Student: The site on this target, the MJ1316 RNA cyclic group end recognition domain-containing protein from Glomeromycetes, features a strand methionine beside a glutamate. We start with an antibody Fv.

Target: MSKVQRLKPAHKIYERLLWDQDCISGANFVIGYEDRFLGIMEATREEFESEEIPFHRVRYFKDVETGQHIWDREKRIDLITRIVL

Starting design: VH: QVQLVQSGAEVKKPGSSVKVSCKASGGTSSRNRISWVRQAPGQGLEWMGWINLSSGKPNYAQKFQGRVIITADESSNTAYMELNSLKSEDTAVYYCAKFEYIVVDGIILPGAGAFAIWGQGTMVTVSS VL: DIVLTQTPLSLPVSLGDQASISCRSSQSLLYVYGNTVLHWYLQKPGQSPKLLIYKVSERYSGVPDRFSGSGSGTDFTLKISRVEAEDLGVYFCSQGLSPRGITFGAGTKLELK

Computed backbone of the complex, before any changes:
Amino acid sequence: MSKVQRLKPAHKIYERLLWDQDCISGANFVIGYEDRFLGIMEATREEFESEEIPFHRVRYFKDVETGQHIWDREKRIDLITRIVL
Amino acid sequence: QVQLVQSGAEVKKPGSSVKVSCKASGGTSSRNRISWVRQAPGQGLEWMGWINLSSGKPNYAQKFQGRVIITADESSNTAYMELNSLKSEDTAVYYCAKFEYIVVDGIILPGAGAFAIWGQGTMVTVSS
Amino acid sequence: DIVLTQTPLSLPVSLGDQASISCRSSQSLLYVYGNTVLHWYLQKPGQSPKLLIYKVSERYSGVPDRFSGSGSGTDFTLKISRVEAEDLGVYFCSQGLSPRGITFGAGTKLELK
């Protein structure tokens, strides 16, 4: 049995990181994603968009300064929705 | 040990196209990125673009956008660079180079690499 | 584009001299996790470029310890403590910070007086 709340999808978190001044949008973050052959890779926002990495491959968003996962698919972390402003 | 072997020298007329190959051999079969860099006689190095051999997805330098086509054949570990509408200014040695990623705590940082392995170069001469 | 300006463009030396080559970037080359993506290559006559130093100061495999790199922000230096004949050629600095804009300095020719 599971009572796990639905984790917001990666593309919604990404939109909030870019546009919403009320979240940690000022945080310098990287996108952790899975490559079919190389395993886990990390990209900056510019690299992520330039390479057109699909959101279904995104595993986490991470604050570069602290190393904290802001959102994590497998660990089910969502610090964006829970930020008190 | 990874080696990059390029196709032979070419002489071309203005307005034509050239296609240079770069075959990766040795080491693991999986290759991440092959970049193309050219050098006109007596000049510096100029990055043209790169391709991920496994995805076949290219990225182009802005200067070459629309003139260069970079492709790959994953089954043969070969990348190709095609430069169209050749001019005399395109006379250069064309290198392929393998982009070595930086790894931090088992995580690959694709934007922070260097060109550790270079092909032997392919001279392309454009003359009328 | 990020512009890399090398000085000098030509550096005449005698064997055994110390040599110093400068590379200045038009903007910071700081990437994530404190990595600065500034690299140095040596191109000997008739050869392909070879990686010498990556991330400002890290010597690539097989590079002698007489080569050292330093700098931060926008100002970088390659030093050769005692020039040997095999060190002659053209040195390029390079950056890879932009996904579409890998750029090189114009080169510094290290040559005998």

Tutor: Numbering runs sequentially along each chain, and binder residues carry VH or VL. Every structure and outcome here is a computational prediction, not an assay result.

Student: Do VH S54I and VL V32P gain or lose affinity?

Tutor: Predicted affinity drops sharply. VH S54 bonds to target R36 through backbone and touches F37, while VL V32 meets target V30 and V64. The variant has no reliable pose; added bulk or proline's rigidity could be responsible.

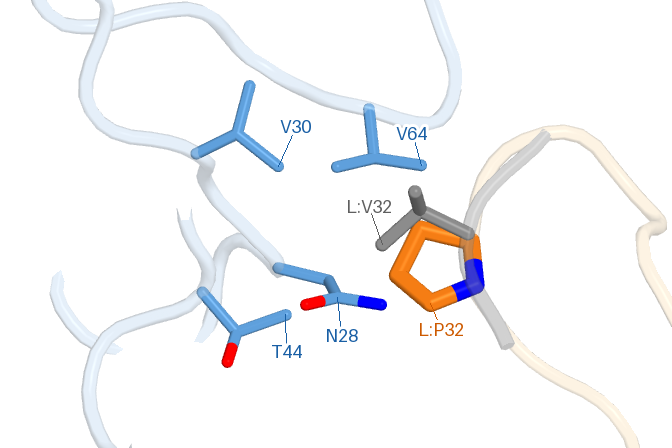
VL V32P overlaid on the earlier pose near target V30 and V64, with the old side chain gray, the new orange and the target blue. Each close-up shows one of several predicted models, with close polar atoms joined by dashes; the description keeps to bonds found in a majority of the models.

Student: Is binding lost with VL Y33S and VL S98P?

Tutor: Yes, predicted binding declines steeply, leaving the pose uncertain. VL Y33 hydrogen-bonds to target E42 and K62 and covers V64, a reach serine lacks. VL S98 only grazes target E46, but proline might distort its loop.

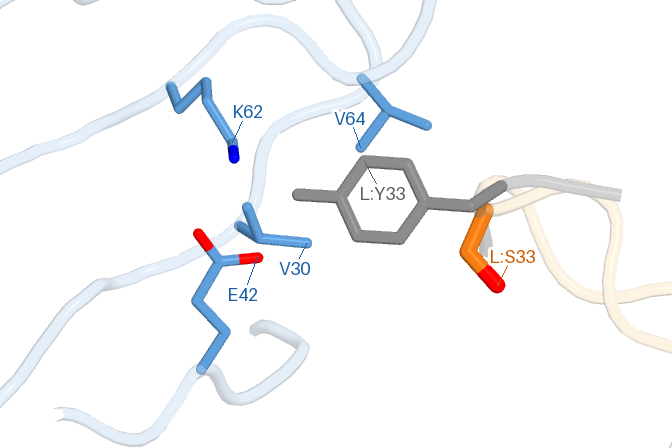
VL Y33S overlaid on the earlier pose near target E42, K62 and V64.

Student: Do VH I107L and VL Y31W make a better binder?

Tutor: No, a far worse one in the model, with no dependable placement. VH I107 lies against target M41 and E42; VL Y31 lies against target T44 and E47, hydrogen-bonding to the latter. Leucine shifts the branching and tryptophan trades a hydroxyl for bulk, so either may misfit.

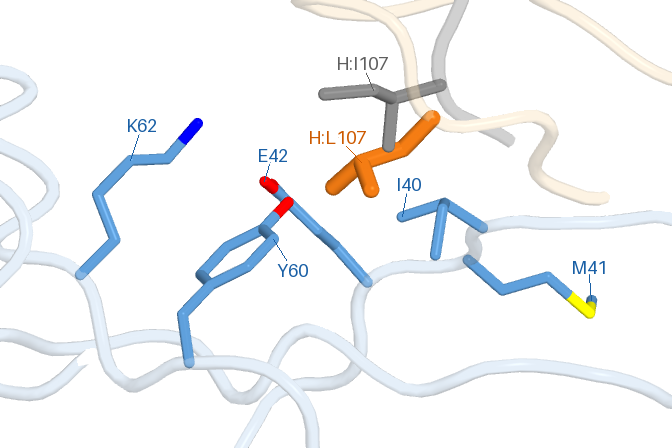
VH I107L overlaid on the earlier pose near target M41 and E42.

Student: Before I order VH S30L with VH L109D, do they hurt binding?

Tutor: Yes, predicted binding suffers badly, and no clear pose emerges. VH S30 has no steady contact and VH L109 merely brushes target E42, so contacts explain little. Aspartate might repel that glutamate.

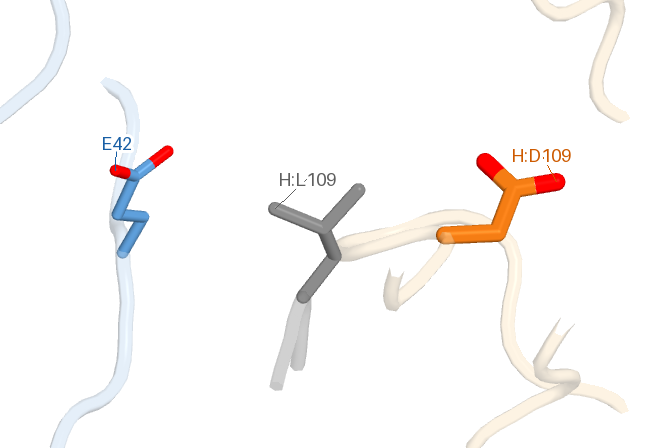
VH L109D overlaid on the earlier pose near target E42.

Student: Are VH I108N and VL Y33D expected to increase affinity?

Tutor: No, a large decrease is expected, with no trustworthy pose. VH I108, in CDR-H3, rests on target L38 and M41 and pairs its backbone with I40 and E42. Asparagine probably suits that greasy patch poorly, while VL D33 would replace a hydrogen-bonding ring with another acid near target E42.

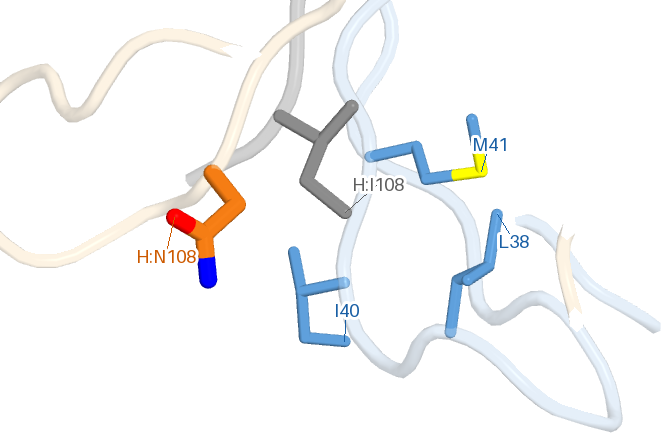
VH I108N overlaid on the earlier pose near target L38 and M41.

Student: Does affinity rise or fall with VH N32K and VL Y31H?

Tutor: It falls greatly in the prediction, and the pose is unresolved. VH N32 skims target L38, an unpromising neighbor for lysine's charge. Histidine may not reproduce VL Y31's contacts with target T44 and E47. I can't separate the two.

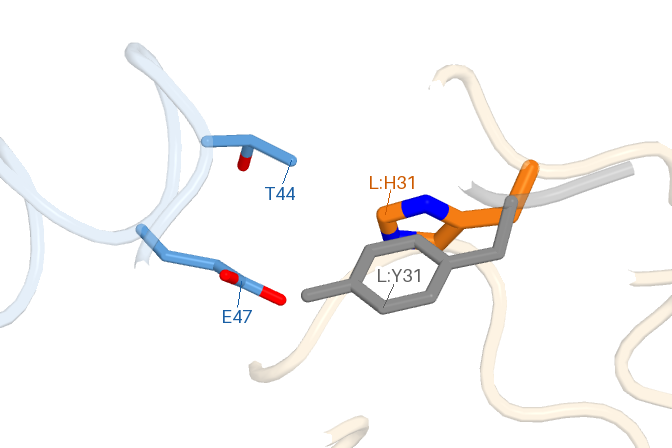
VL Y31H overlaid on the earlier pose near target T44 and E47.

Student: Is binding lost with VL Y31D and VL Y33F?

Tutor: No, it's predicted to be preserved, and the working design stays. VL D31 gives up tyrosine's contacts. VL F33 loses the hydrogen bonds but settles against target V30, E42 and A43, while VH N59 gains a bond to target S50's backbone. Neither hydroxyl seems indispensable here, perhaps because other contacts compensate.

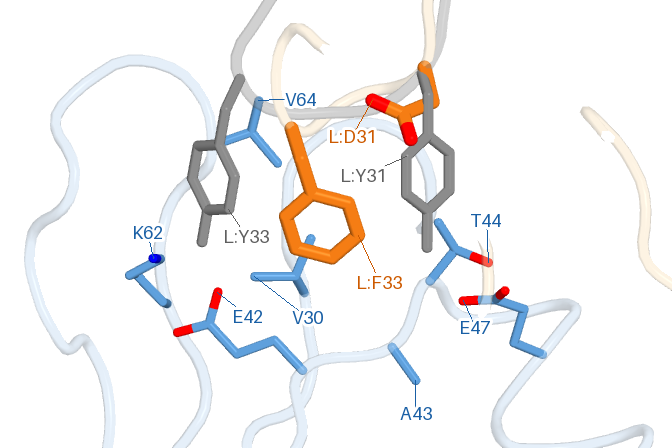
VL Y31D and VL Y33F near target V30, E42, A43, T44 and E47.

Student: Do VH G106R and VH I108M improve the binder?

Tutor: Yes, the model favors them, and this becomes the working design. VH 106 has no steady contact before or after. VH M108 keeps the hydrophobic fit with target L38 and M41 and the E42 backbone bond, though not the I40 one. Elsewhere, VH R33 gains a salt bridge to target E47 and VH N52 a bond to E51, while VL Y31 releases E47. Arginine may complement this acidic surface from a distance, but neither mutation is isolated.

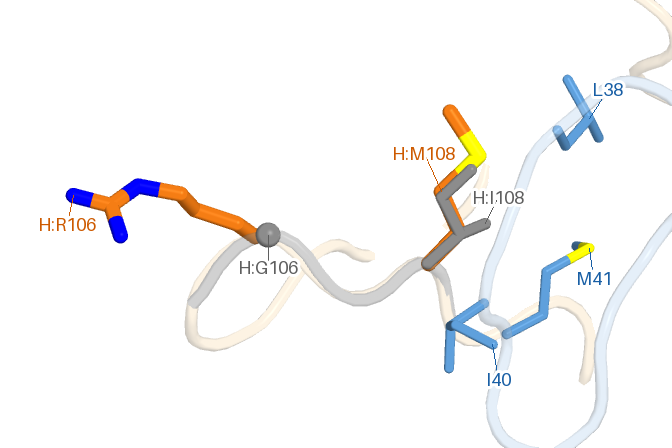
VH G106R and VH I108M with target L38, I40 and M41.

Student: Would ordering VH N32Y with VH A116G cost me binding?

Tutor: Yes, predicted binding suffers. VH Y32 makes fuller contact with target L38 than asparagine does, and VH 116 stays clear of the target, but VH R33 loses its bridge to target E47. Glycine might loosen CDR-H3. An added contact doesn't guarantee a gain.

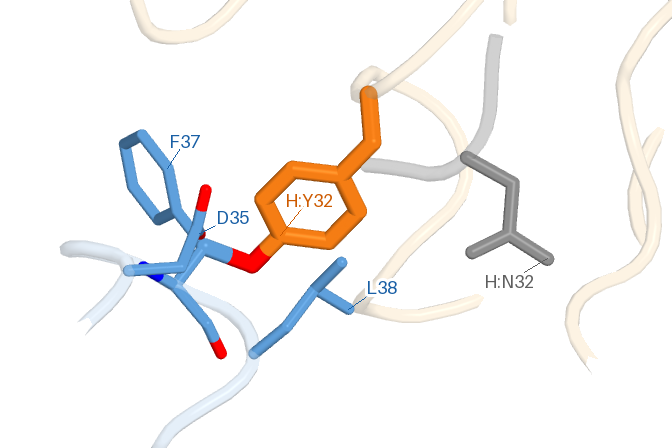
VH N32Y near target D35, F37 and L38.

Student: Should VH G111R and VL Y31D increase affinity?

Tutor: No, a large decrease is expected, without a credible pose. VH G111 bonds through its backbone to target E47, and VL Y31 now touches only target T44. Since VL Y31D is tolerated in an earlier pairing, I suspect arginine crowds the space glycine leaves, though the background differs.

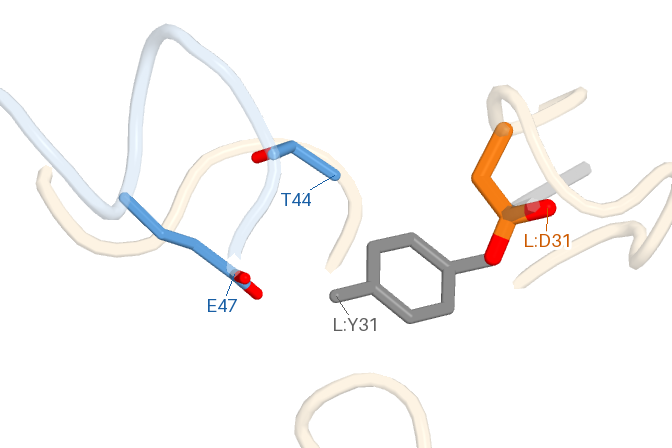
VL Y31D near target T44 and E47.

Student: Do VH R33G and VL Y33F gain or lose affinity?

Tutor: They lose a great deal in the model, which can't place the variant reliably. Glycine removes VH R33's salt bridges to target E47 and E51; phenylalanine removes VL Y33's bonds to target E42 and K62. The earlier tolerance of VL Y33F points toward the arginine's loss, without proving it.

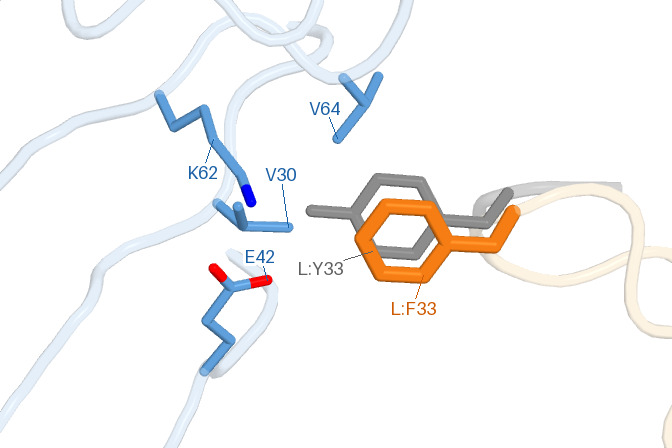
VL Y33F overlaid on the earlier pose near target E42 and K62.

Student: Is binding lost with VH I107K and VH G111K?

Tutor: Yes, predicted binding collapses, along with confidence in the pose. The lysines replace an isoleucine against target M41 and E42 and a glycine bonded to target E47. Opposite charges look attractive, but fit may matter more here.

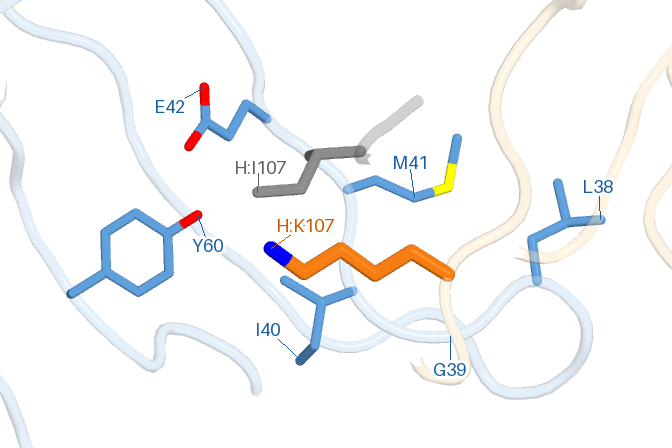
VH I107K overlaid on the earlier pose near target M41 and E42.

Student: Do VH R31E and VH I107L make a better binder?

Tutor: No, a much worse one by prediction, with no settled pose. VH R31 leans on target F37 and L38, and glutamate brings negative charge toward an acidic site. Leucine again reshapes the side chain facing target M41 and E42, but is never tested alone.

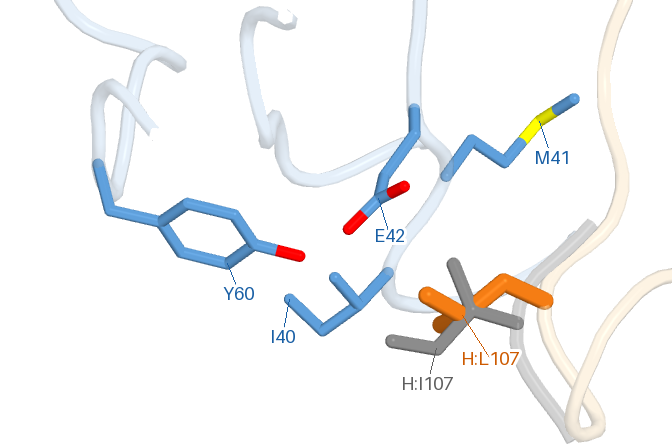
VH I107L near target I40, M41, E42 and Y60.

Student: Before I order VH M108I with VH P110N, do they hurt?

Tutor: No, they're predicted to help, and both enter the working design. The restored VH I108 keeps methionine's contacts. VH P110 rests against target Y33, M41 and E47, whereas VH N110 hydrogen-bonds to target Y33, pairs backbones with E42 and touches A43 and E47. Unlike proline, asparagine has a backbone NH and a polar side chain, which plausibly explains the gain. VH K57 also regains its bridge to target E52, although VH R33 loses target E47.

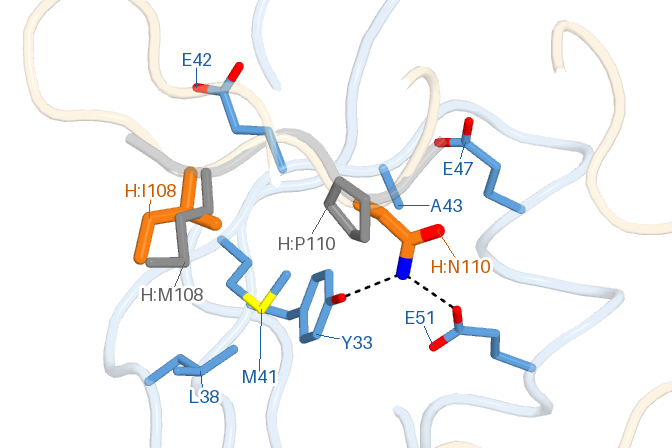
VH P110N and VH M108I near target Y33, M41, E42 and E47.

Student: Are VH N32Y and VH A112G expected to increase affinity?

Tutor: Yes, an increase is expected, so the working design takes both. VH Y32 lacks even asparagine's light touch on target L38, which VH R31 now contacts. VH 112 goes from no steady contact to grazing target E47. The contacts hardly explain the gain, and VH N32Y's opposite outcomes suggest that context matters.

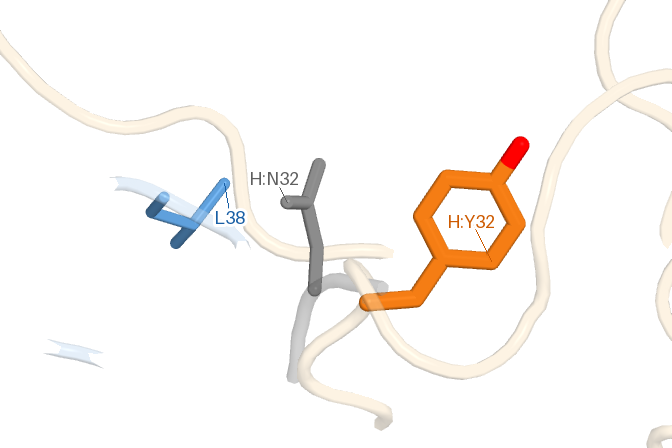
VH N32Y near target L38.

Student: Does affinity rise or fall with VH R33N and VL V32I?

Tutor: Predicted affinity falls. VL I32 sits more firmly against target V30 than valine does, but VH N33 loses arginine's faint contact with target E51. VH N110 gains a bond to that glutamate while VH W50 loses one. Removing positive charge near it may be the cost.

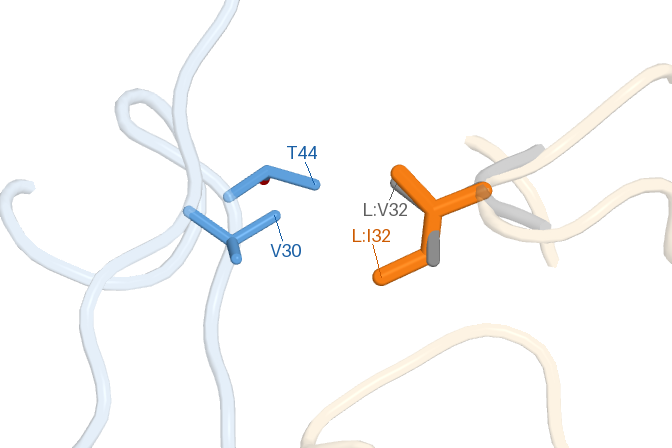
VL V32I near target V30 and T44.

Student: Which design comes out best?

Tutor: The working design with VH N32Y, G106R, P110N and A112G, which is predicted to bind far better than the start.

Final design: VH: QVQLVQSGAEVKKPGSSVKVSCKASGGTSSRYRISWVRQAPGQGLEWMGWINLSSGKPNYAQKFQGRVIITADESSNTAYMELNSLKSEDTAVYYCAKFEYIVVDRIILNGGGAFAIWGQGTMVTVSS VL: DIVLTQTPLSLPVSLGDQASISCRSSQSLLYVYGNTVLHWYLQKPGQSPKLLIYKVSERYSGVPDRFSGSGSGTDFTLKISRVEAEDLGVYFCSQGLSPRGITFGAGTKLELK

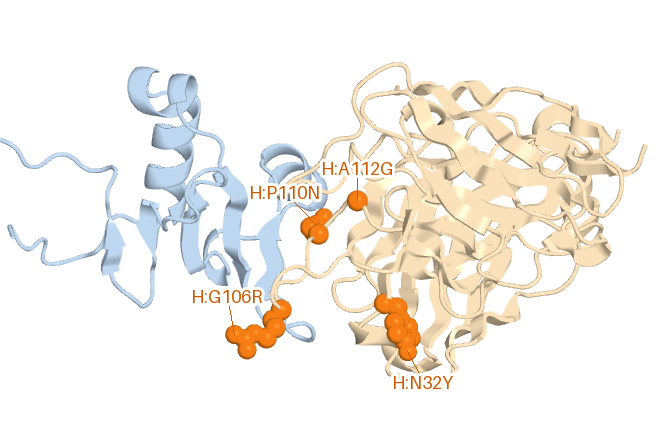
The final complex, with the target pale blue, the binder pale orange and changed side chains as orange spheres.

Student: So what does this target want?

Tutor: The predictions favor a CDR-H3 fitted along the strand at target M41 and E42: isoleucine at VH 107, isoleucine or methionine at VH 108, asparagine at VH 110 and glycine at VH 111. They favor hydrogen-bonding partners for target E51, supplied by VH W50, N52 and N59, and positive residues, with VH K57 pairing with target E52 and VH R33 retained. VH R31 and Y101 cover target L38, VL Y31 and P99 flank the helix at target E47, and VL 33 suits an aromatic ring beside target E42.

They disfavor variants with long basic side chains at VH 111, a small polar residue at VH 108 or VL 33, or no arginine at VH 33. Because the mutations come in pairs, these preferences remain inferences.